# Fitting a minibinder to an ArsR-type domain

How can a small helical protein grip a surface that mixes acids, arginines and aromatic rings? Burying a charge without a partner is costly, while covering a ring takes a close fit. This is the problem posed by an HTH arsR-type domain-containing protein from unclassified Candidatus Rokubacteria. The structures and all effects on binding described here are computer predictions, not measurements.

Target sequence: MALLKIAQPHARAAAARSFHALADETRLRILDLLRDGERCVCELQDWLGMSQSALSFHLKTMKDAGLLIDRRQGRWVYYRLNPAGLSALEDTLSGLINHS

Starting 83-residue minibinder: SELLEEYVRALRGGAEPFSKAFRGFMEALENGNLDVAREFLSEELIEEILEAIKSGDDERFNELAVEVHRKFREFLERRLAQQ

Predicted structure:
Amino acid sequence: MALLKIAQPHARAAAARSFHALADETRLRILDLLRDGERCVCELQDWLGMSQSALSFHLKTMKDAGLLIDRRQGRWVYYRLNPAGLSALEDTLSGLINHS
Amino acid sequence: SELLEEYVRALRGGAEPFSKAFRGFMEALENGNLDVAREFLSEELIEEILEAIKSGDDERFNELAVEVHRKFREFLERRLAQQ
Repeated sequence: MALLKIAQPHARAAAARSFHALADETRLRILDLLRDGERCVCELQDWLGMSQSALSFHLKTMKDAGLLIDRRQGRWVYYRLNPAGLSALEDTLSGLINHS
Repeated sequence: SELLEEYVRALRGGAEPFSKAFRGFMEALENGNLDVAREFLSEELIEEILEAIKSGDDERFNELAVEVHRKFREFLERRLAQQ
């Protein structure tokens, strides 16, 4: 099925936000840490060696771009990859490569 | 102990199993089950995080939870390396 998603202004804006969110080494490390499942913010801080405020900025950027989903359980906050957001980026790149 | 071996397996199992193991460890700590915690946490750190929980000081709790997670992970990594 051929789909010209990036010809539409809304699709271009969404793709731009997602690619912008990925254009950062720290945010790529966050993706890698989350590839096997969700982690709480304290785990991400430990693995990345980051302050809460610095990590919160990255997580918000990624969440606002549709790449992450958060959930709360009591005082714990967890993040996981958003499959729909990542699939949309994959579709964009595949559509350009395959001319389909 | 069997619990420690369960935590080591969780460390190897990926993000979600390890996150669940840490949550279970923290729940045990909060409930006064301190046997495992005392193997790698000082009594002072244990007292500090329990006080943050009791007082509802979420900012302090988060700071301490990061340190507790680091010590939990490092302890289990050393245990795994000794096998």

Each step changes the current lead, initially this starting design, and is compared with it.

## The acidic loop and the charged contacts

Binder Glu16 grazes the target's Asp36, Gly37 and Glu38. What does changing Glu16 to Leu do?

Result: The change is predicted to be tolerated, without gain, and the lead stays. Leucine only brushes target Asp36 and Gly37, so probably little is at stake.

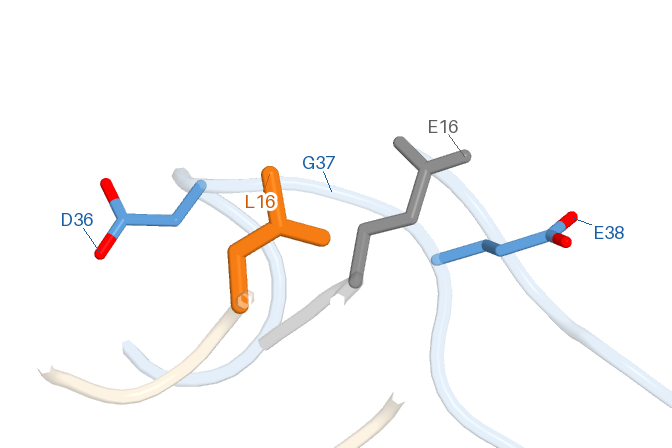
Glu16 to Leu beside target Asp36, Gly37 and Glu38, with the old side chain gray, the new one orange and target residues blue. These views use one predicted model apiece and draw its polar contacts as dashes; the description keeps to bonds found in a majority of the models.

Binder Asp58 forms a salt bridge with target Arg75, and binder Arg70 rests against target Asp46. What follows from Asp58 to Phe with Arg70 to Ala?

Result: The pair is expected to hurt and is dropped. Phe58 lies against the arginine, while Ala70 hardly reaches the aspartate. Both positions lose charge complementarity, a plausible cost.

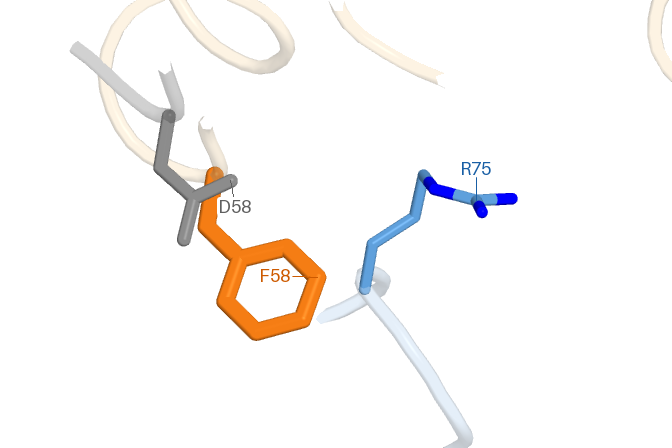
Asp58 to Phe beside target Arg75.

Binder Ala15 skims target Leu33, Asp36 and Arg39, while binder Arg73 pairs with target Asp46 and leans on target Trp47. How do Ala15 to Asn and Arg73 to Leu fare?

Result: This variant is predicted to bind far worse and is discarded. Asn15 makes only glancing contact. Leu73 keeps the tryptophan contact but cannot form the salt bridge, a likely loss even though binder Arg70 gains a backbone hydrogen bond to target Asp46.

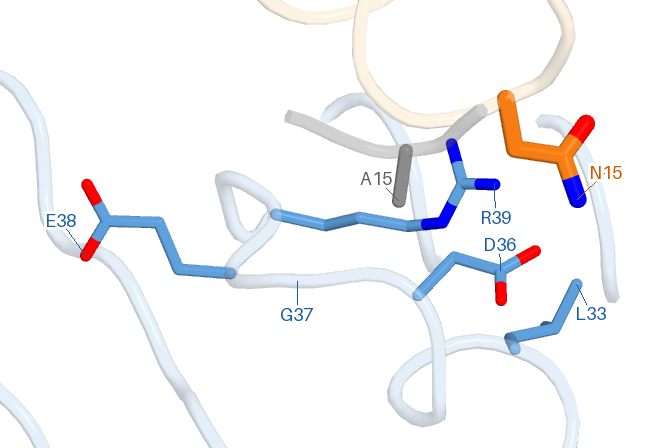
Ala15 to Asn near target Leu33, Asp36 and Arg39.

## Around target Cys42 and Arg39

Binder Val66 sits against target Cys42 and Gln45. Is there room for Val66 to Ile?

Result: The variant is expected to be a weaker binder, so valine stays. Isoleucine touches the same residues, which leaves the loss unexplained, though its extra carbon may crowd them.

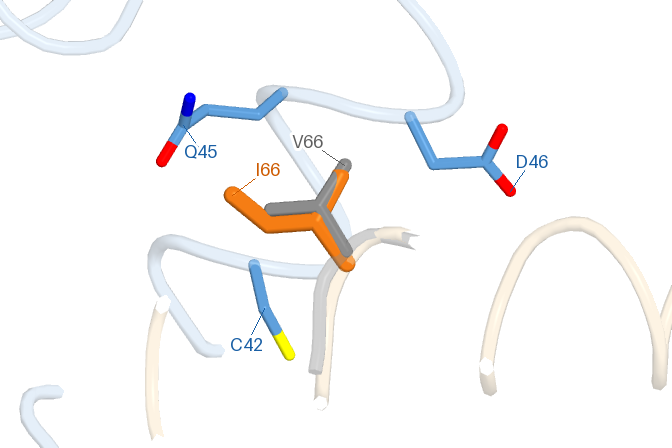
Val66 to Ile beside target Cys42, Gln45 and Asp46.

Binder Ala15 lies in a loop, lightly touching target Leu33, Asp36 and Arg39. What about Ala15 to Gly?

Result: The change is predicted to be advantageous and enters the current lead. Gly15 makes a backbone hydrogen bond to target Arg39, perhaps because glycine allows backbone angles that other residues resist.

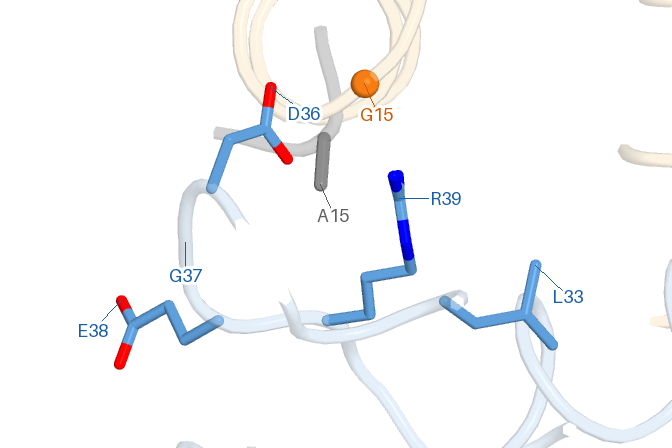
Ala15 to Gly near target Leu33, Asp36 and Arg39.

Besides that bond, the lead has hydrogen bonds from binder Glu16's backbone to target Asp36 and from binder Arg23 to target Tyr78. What comes of Gly15 to Asp, Glu16 to Asp and Arg23 to Lys?

Result: The set is predicted to be severely damaging and is not kept. Asp16 and Lys23 form salt bridges with target Arg39 and Glu38, respectively, but those hydrogen bonds vanish. Lys23 also nears the like charge of target Arg71, and binder Phe22 leaves target Trp76. These costs may outweigh the new pairings.

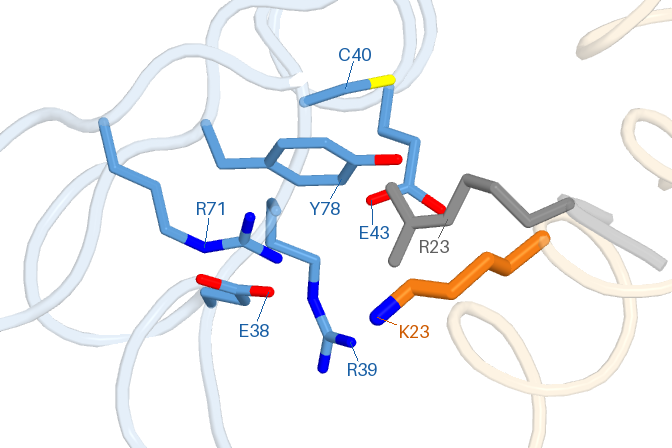
Arg23 to Lys among target Glu38, Arg71 and Tyr78.

Binder Glu27 has no lasting target contact, and binder Asn62 just reaches target Cys42 and Arg75. How does the design respond to Glu27 to Asp with Asn62 to Gln?

Result: It is expected to be a stronger binder, and both changes carry forward. Asp27 stays clear of the target, while the longer Gln62 meets target Cys42 and hydrogen-bonds to target Gln45. That reach may explain the gain, although neither change is tested alone. Binder Asp58 loses its salt bridge, so that pairing appears dispensable.

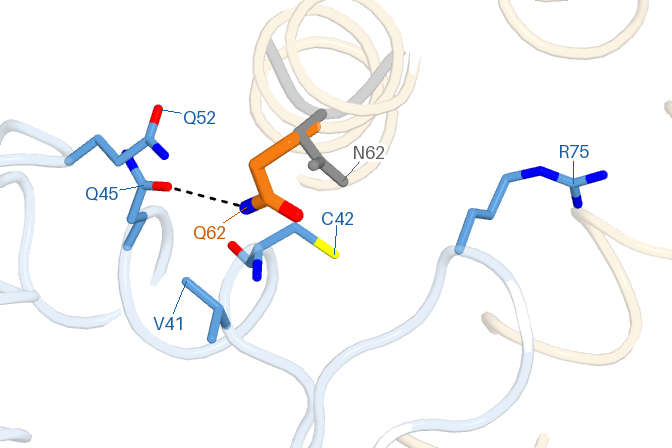
Asn62 to Gln near target Cys42, Gln45 and Arg75.

## Binder helices 4 and 2

Binder Glu47, in helix 4, makes no consistent contact with the target. Does Glu47 to Asp matter?

Result: No real change in binding is predicted, and the lead stands. The shorter acid also stays out of the interface.

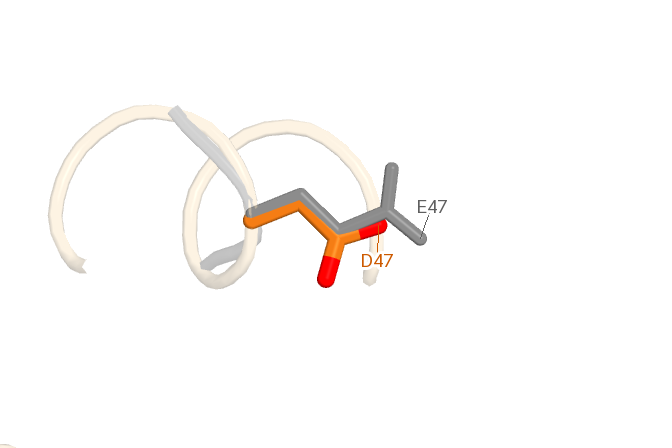
Glu47 to Asp, with no target residue close enough to draw.

In helix 2, binder Glu16, Phe18 and Phe22 touch target Asp36, Trp47 and Trp76, respectively. What happens with Glu16 to Ala, Phe18 to Val and Phe22 to Leu?

Result: The trio is expected to hurt greatly and is set aside. Ala16 touches target Gly37 without the former backbone bond, Val18 meets target Glu43 instead of Trp47, and Leu22 still reaches target Trp76. Smaller aliphatic groups probably cover the tryptophans less well than rings do.

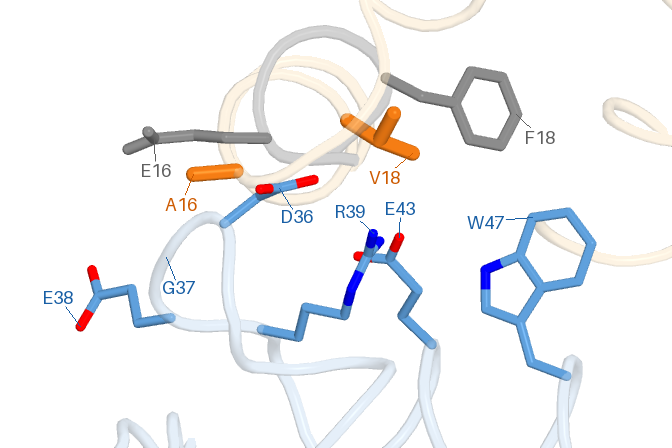
Glu16 to Ala and Phe18 to Val near target Asp36, Gly37, Glu43 and Trp47.

Binder Ile49 lies outside the contact surface. What is the effect of Ile49 to Val?

Result: The design is predicted to bind about as well, so the lead is unchanged. Valine likewise finds no target partner.

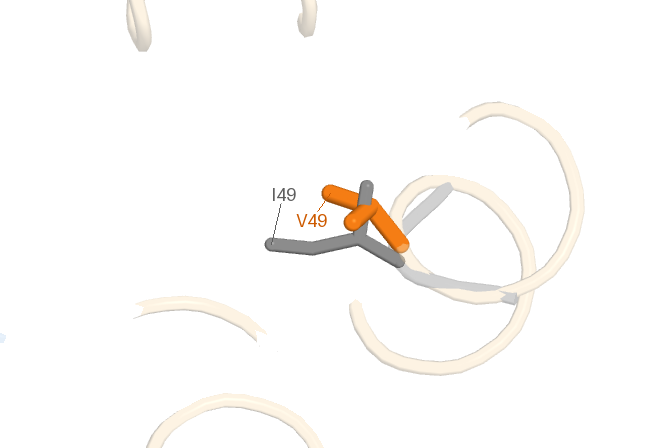
Ile49 to Val, with no target residue near enough to show.

Binder Glu16 holds target Asp36 through its backbone, while binder Leu45 has no regular target contact. How about Glu16 to Leu with Leu45 to Glu?

Result: The pair is predicted to be tolerated, with no advantage, and is not adopted. Glu45 remains away from the target. Leu16 adds contact with target Gly37 and keeps the backbone bond, which evidently needs no acidic side chain.

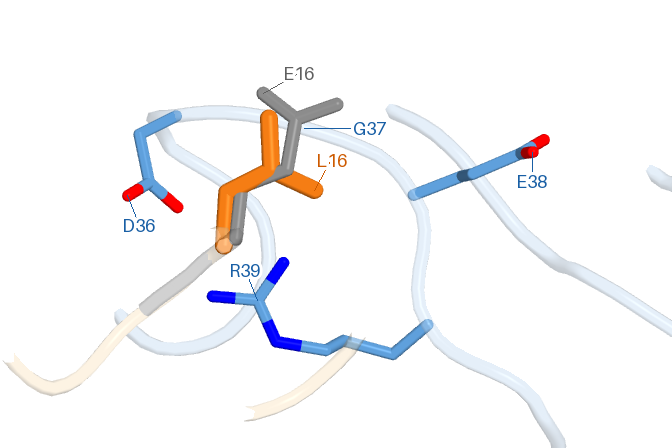
Glu16 to Leu beside target Asp36 and Gly37.

## The target's Trp76 face and its neighbors

Binder Glu16 bonds to target Asp36, binder Arg23 contacts target Trp76 and Tyr78, and binder Phe61 covers target Arg75 and Trp76. Where do Glu16 to Pro, Arg23 to Lys and Phe61 to Leu take the design?

Result: It is expected to be a much weaker binder, and the lead remains. Pro16, which has no backbone NH, loses the hydrogen bond. Lys23 shifts to target Gln73, and although Leu61 keeps its partners, binder Phe22 slips off target Trp76. Any of these could contribute.

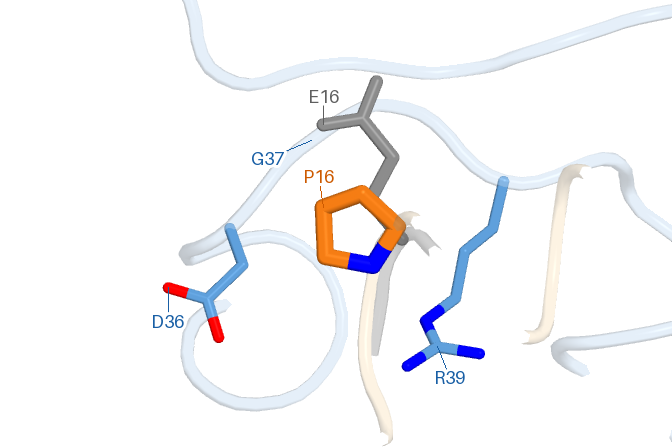
Glu16 to Pro beside target Asp36, Gly37 and Arg39.

Binder Arg23 and Phe61 both flank target Trp76, and binder Glu30 forms a salt bridge with target Arg75. What do Arg23 to Gln, Glu30 to Tyr and Phe61 to Thr bring?

Result: Far worse binding is predicted, so none is retained. Gln23 still bonds to target Tyr78 but leaves Trp76, as does binder Phe22. Tyr30 scarcely reaches target Arg75, and Thr61 keeps only the tryptophan contact. Thinner packing and the lost charge pair are likely causes.

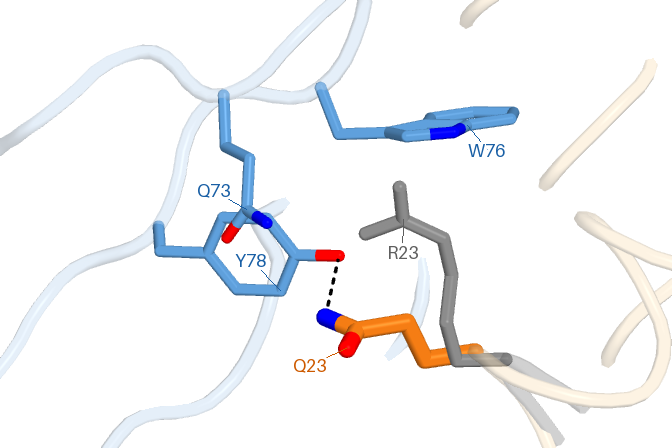
Arg23 to Gln near target Gln73, Trp76 and Tyr78.

Binder Leu11 and Gly13, in helix 1, lack steady target contacts, while binder Glu16 adjoins target Asp36. What follows from Leu11 to Phe, Gly13 to Glu and Glu16 to Leu?

Result: The combination is expected to help and becomes the current lead. Leu16 again adds target Gly37, binder Phe22 gains target Cys42, and binder Val66 gains target Asp46 as binder Arg70 leaves it. Phe11 and Glu13 do not engage the target. Since Leu16 brings no gain in earlier steps, an indirect effect of helix 1 is possible.

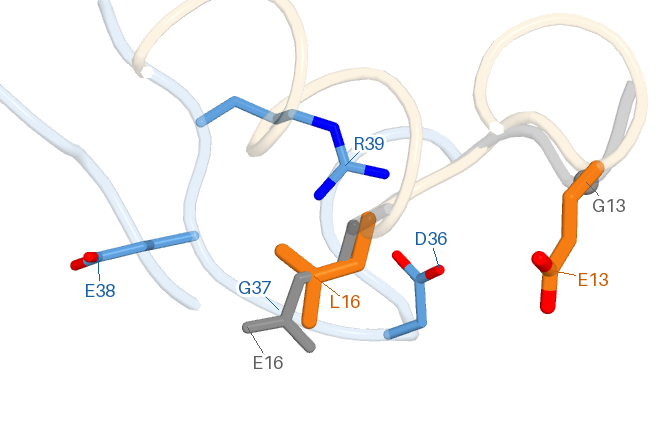
Glu16 to Leu and Gly13 to Glu, shown with target Asp36, Gly37 and Arg39.

Binder Phe22 now spans target Cys42, Glu43 and Trp76. Binder Phe61 covers target Arg75 and Trp76, and binder Gln62 only grazes target Val41 and Cys42. How do Phe22 to Ile, Phe61 to Leu and Gln62 to Asn fare?

Result: Together they are predicted to be highly damaging and are left behind. Leu61 keeps its partners and Asn62 meets target Trp76, but Ile22 disengages and binder Leu16 loses the target loop. Removing both rings may unseat the binder.

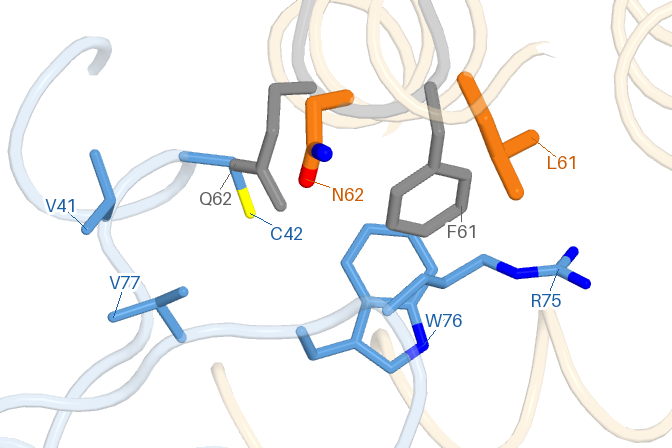
Gln62 to Asn and Phe61 to Leu near target Cys42, Arg75 and Trp76.

Binder Ser19 touches target Arg39 and hydrogen-bonds to target Glu43, while binder Gln62 skims target Val41 and Cys42. What about Ser19 to Ala with Gln62 to Met?

Result: The variant is predicted to bind about equally well, and the lead holds. Ala19 loses the hydrogen bond, while Met62 settles against target Cys42 and Trp76, so loss and gain may cancel.

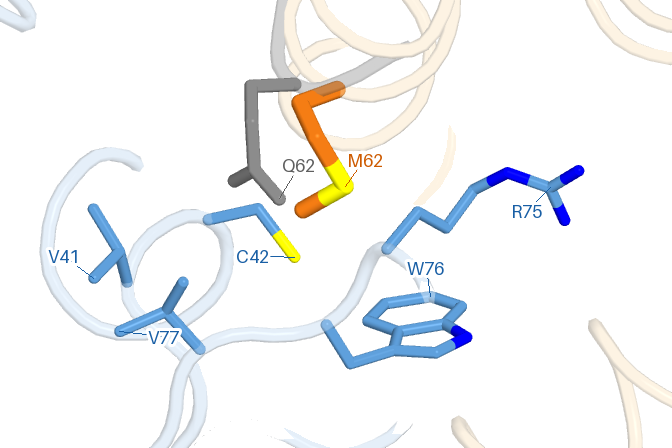
Gln62 to Met near target Val41, Cys42 and Trp76.

## What this target asks of a binder

The best design carries Leu11 to Phe, Gly13 to Glu, Ala15 to Gly, Glu16 to Leu, Glu27 to Asp and Asn62 to Gln. It is predicted to bind far better than the start, with a confidently modelled interface.

Final sequence: SELLEEYVRAFREGGLPFSKAFRGFMDALENGNLDVAREFLSEELIEEILEAIKSGDDERFQELAVEVHRKFREFLERRLAQQ

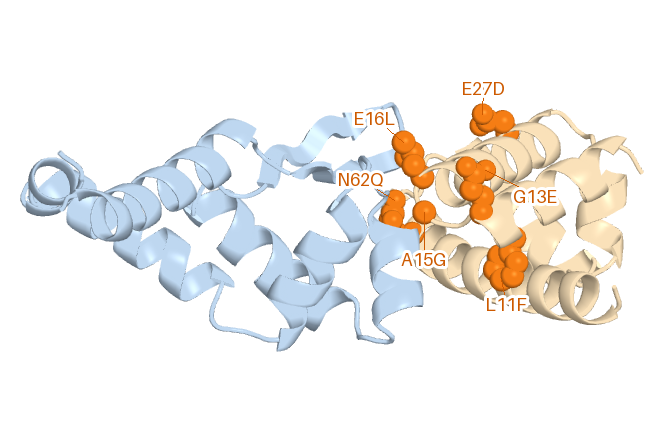
The final complex, with the target pale blue, the binder pale orange and side chains that differ from the start as orange spheres.

The predictions favor a bulky cradle for target Trp76, built from binder Phe22, Met26, Phe61 and Arg23, which also hydrogen-bonds to target Gln73 and Tyr78. Binder Phe18, His69 and Arg73 cover target Trp47. Polar partners suit the nearby charges: binder His69 and Arg73 for target Asp46, and binder Glu30 for target Arg75.

At the target's acidic loop, the predictions favor glycine at binder position 15 and a residue at 16 that preserves the backbone bond, such as leucine or glutamate. Beside target Cys42, they prefer valine to isoleucine at binder position 66 and accept glutamine or methionine at 62. They argue against shrinking the interface phenylalanines or replacing binder Arg23 or Arg73, although that evidence comes entirely from combined changes.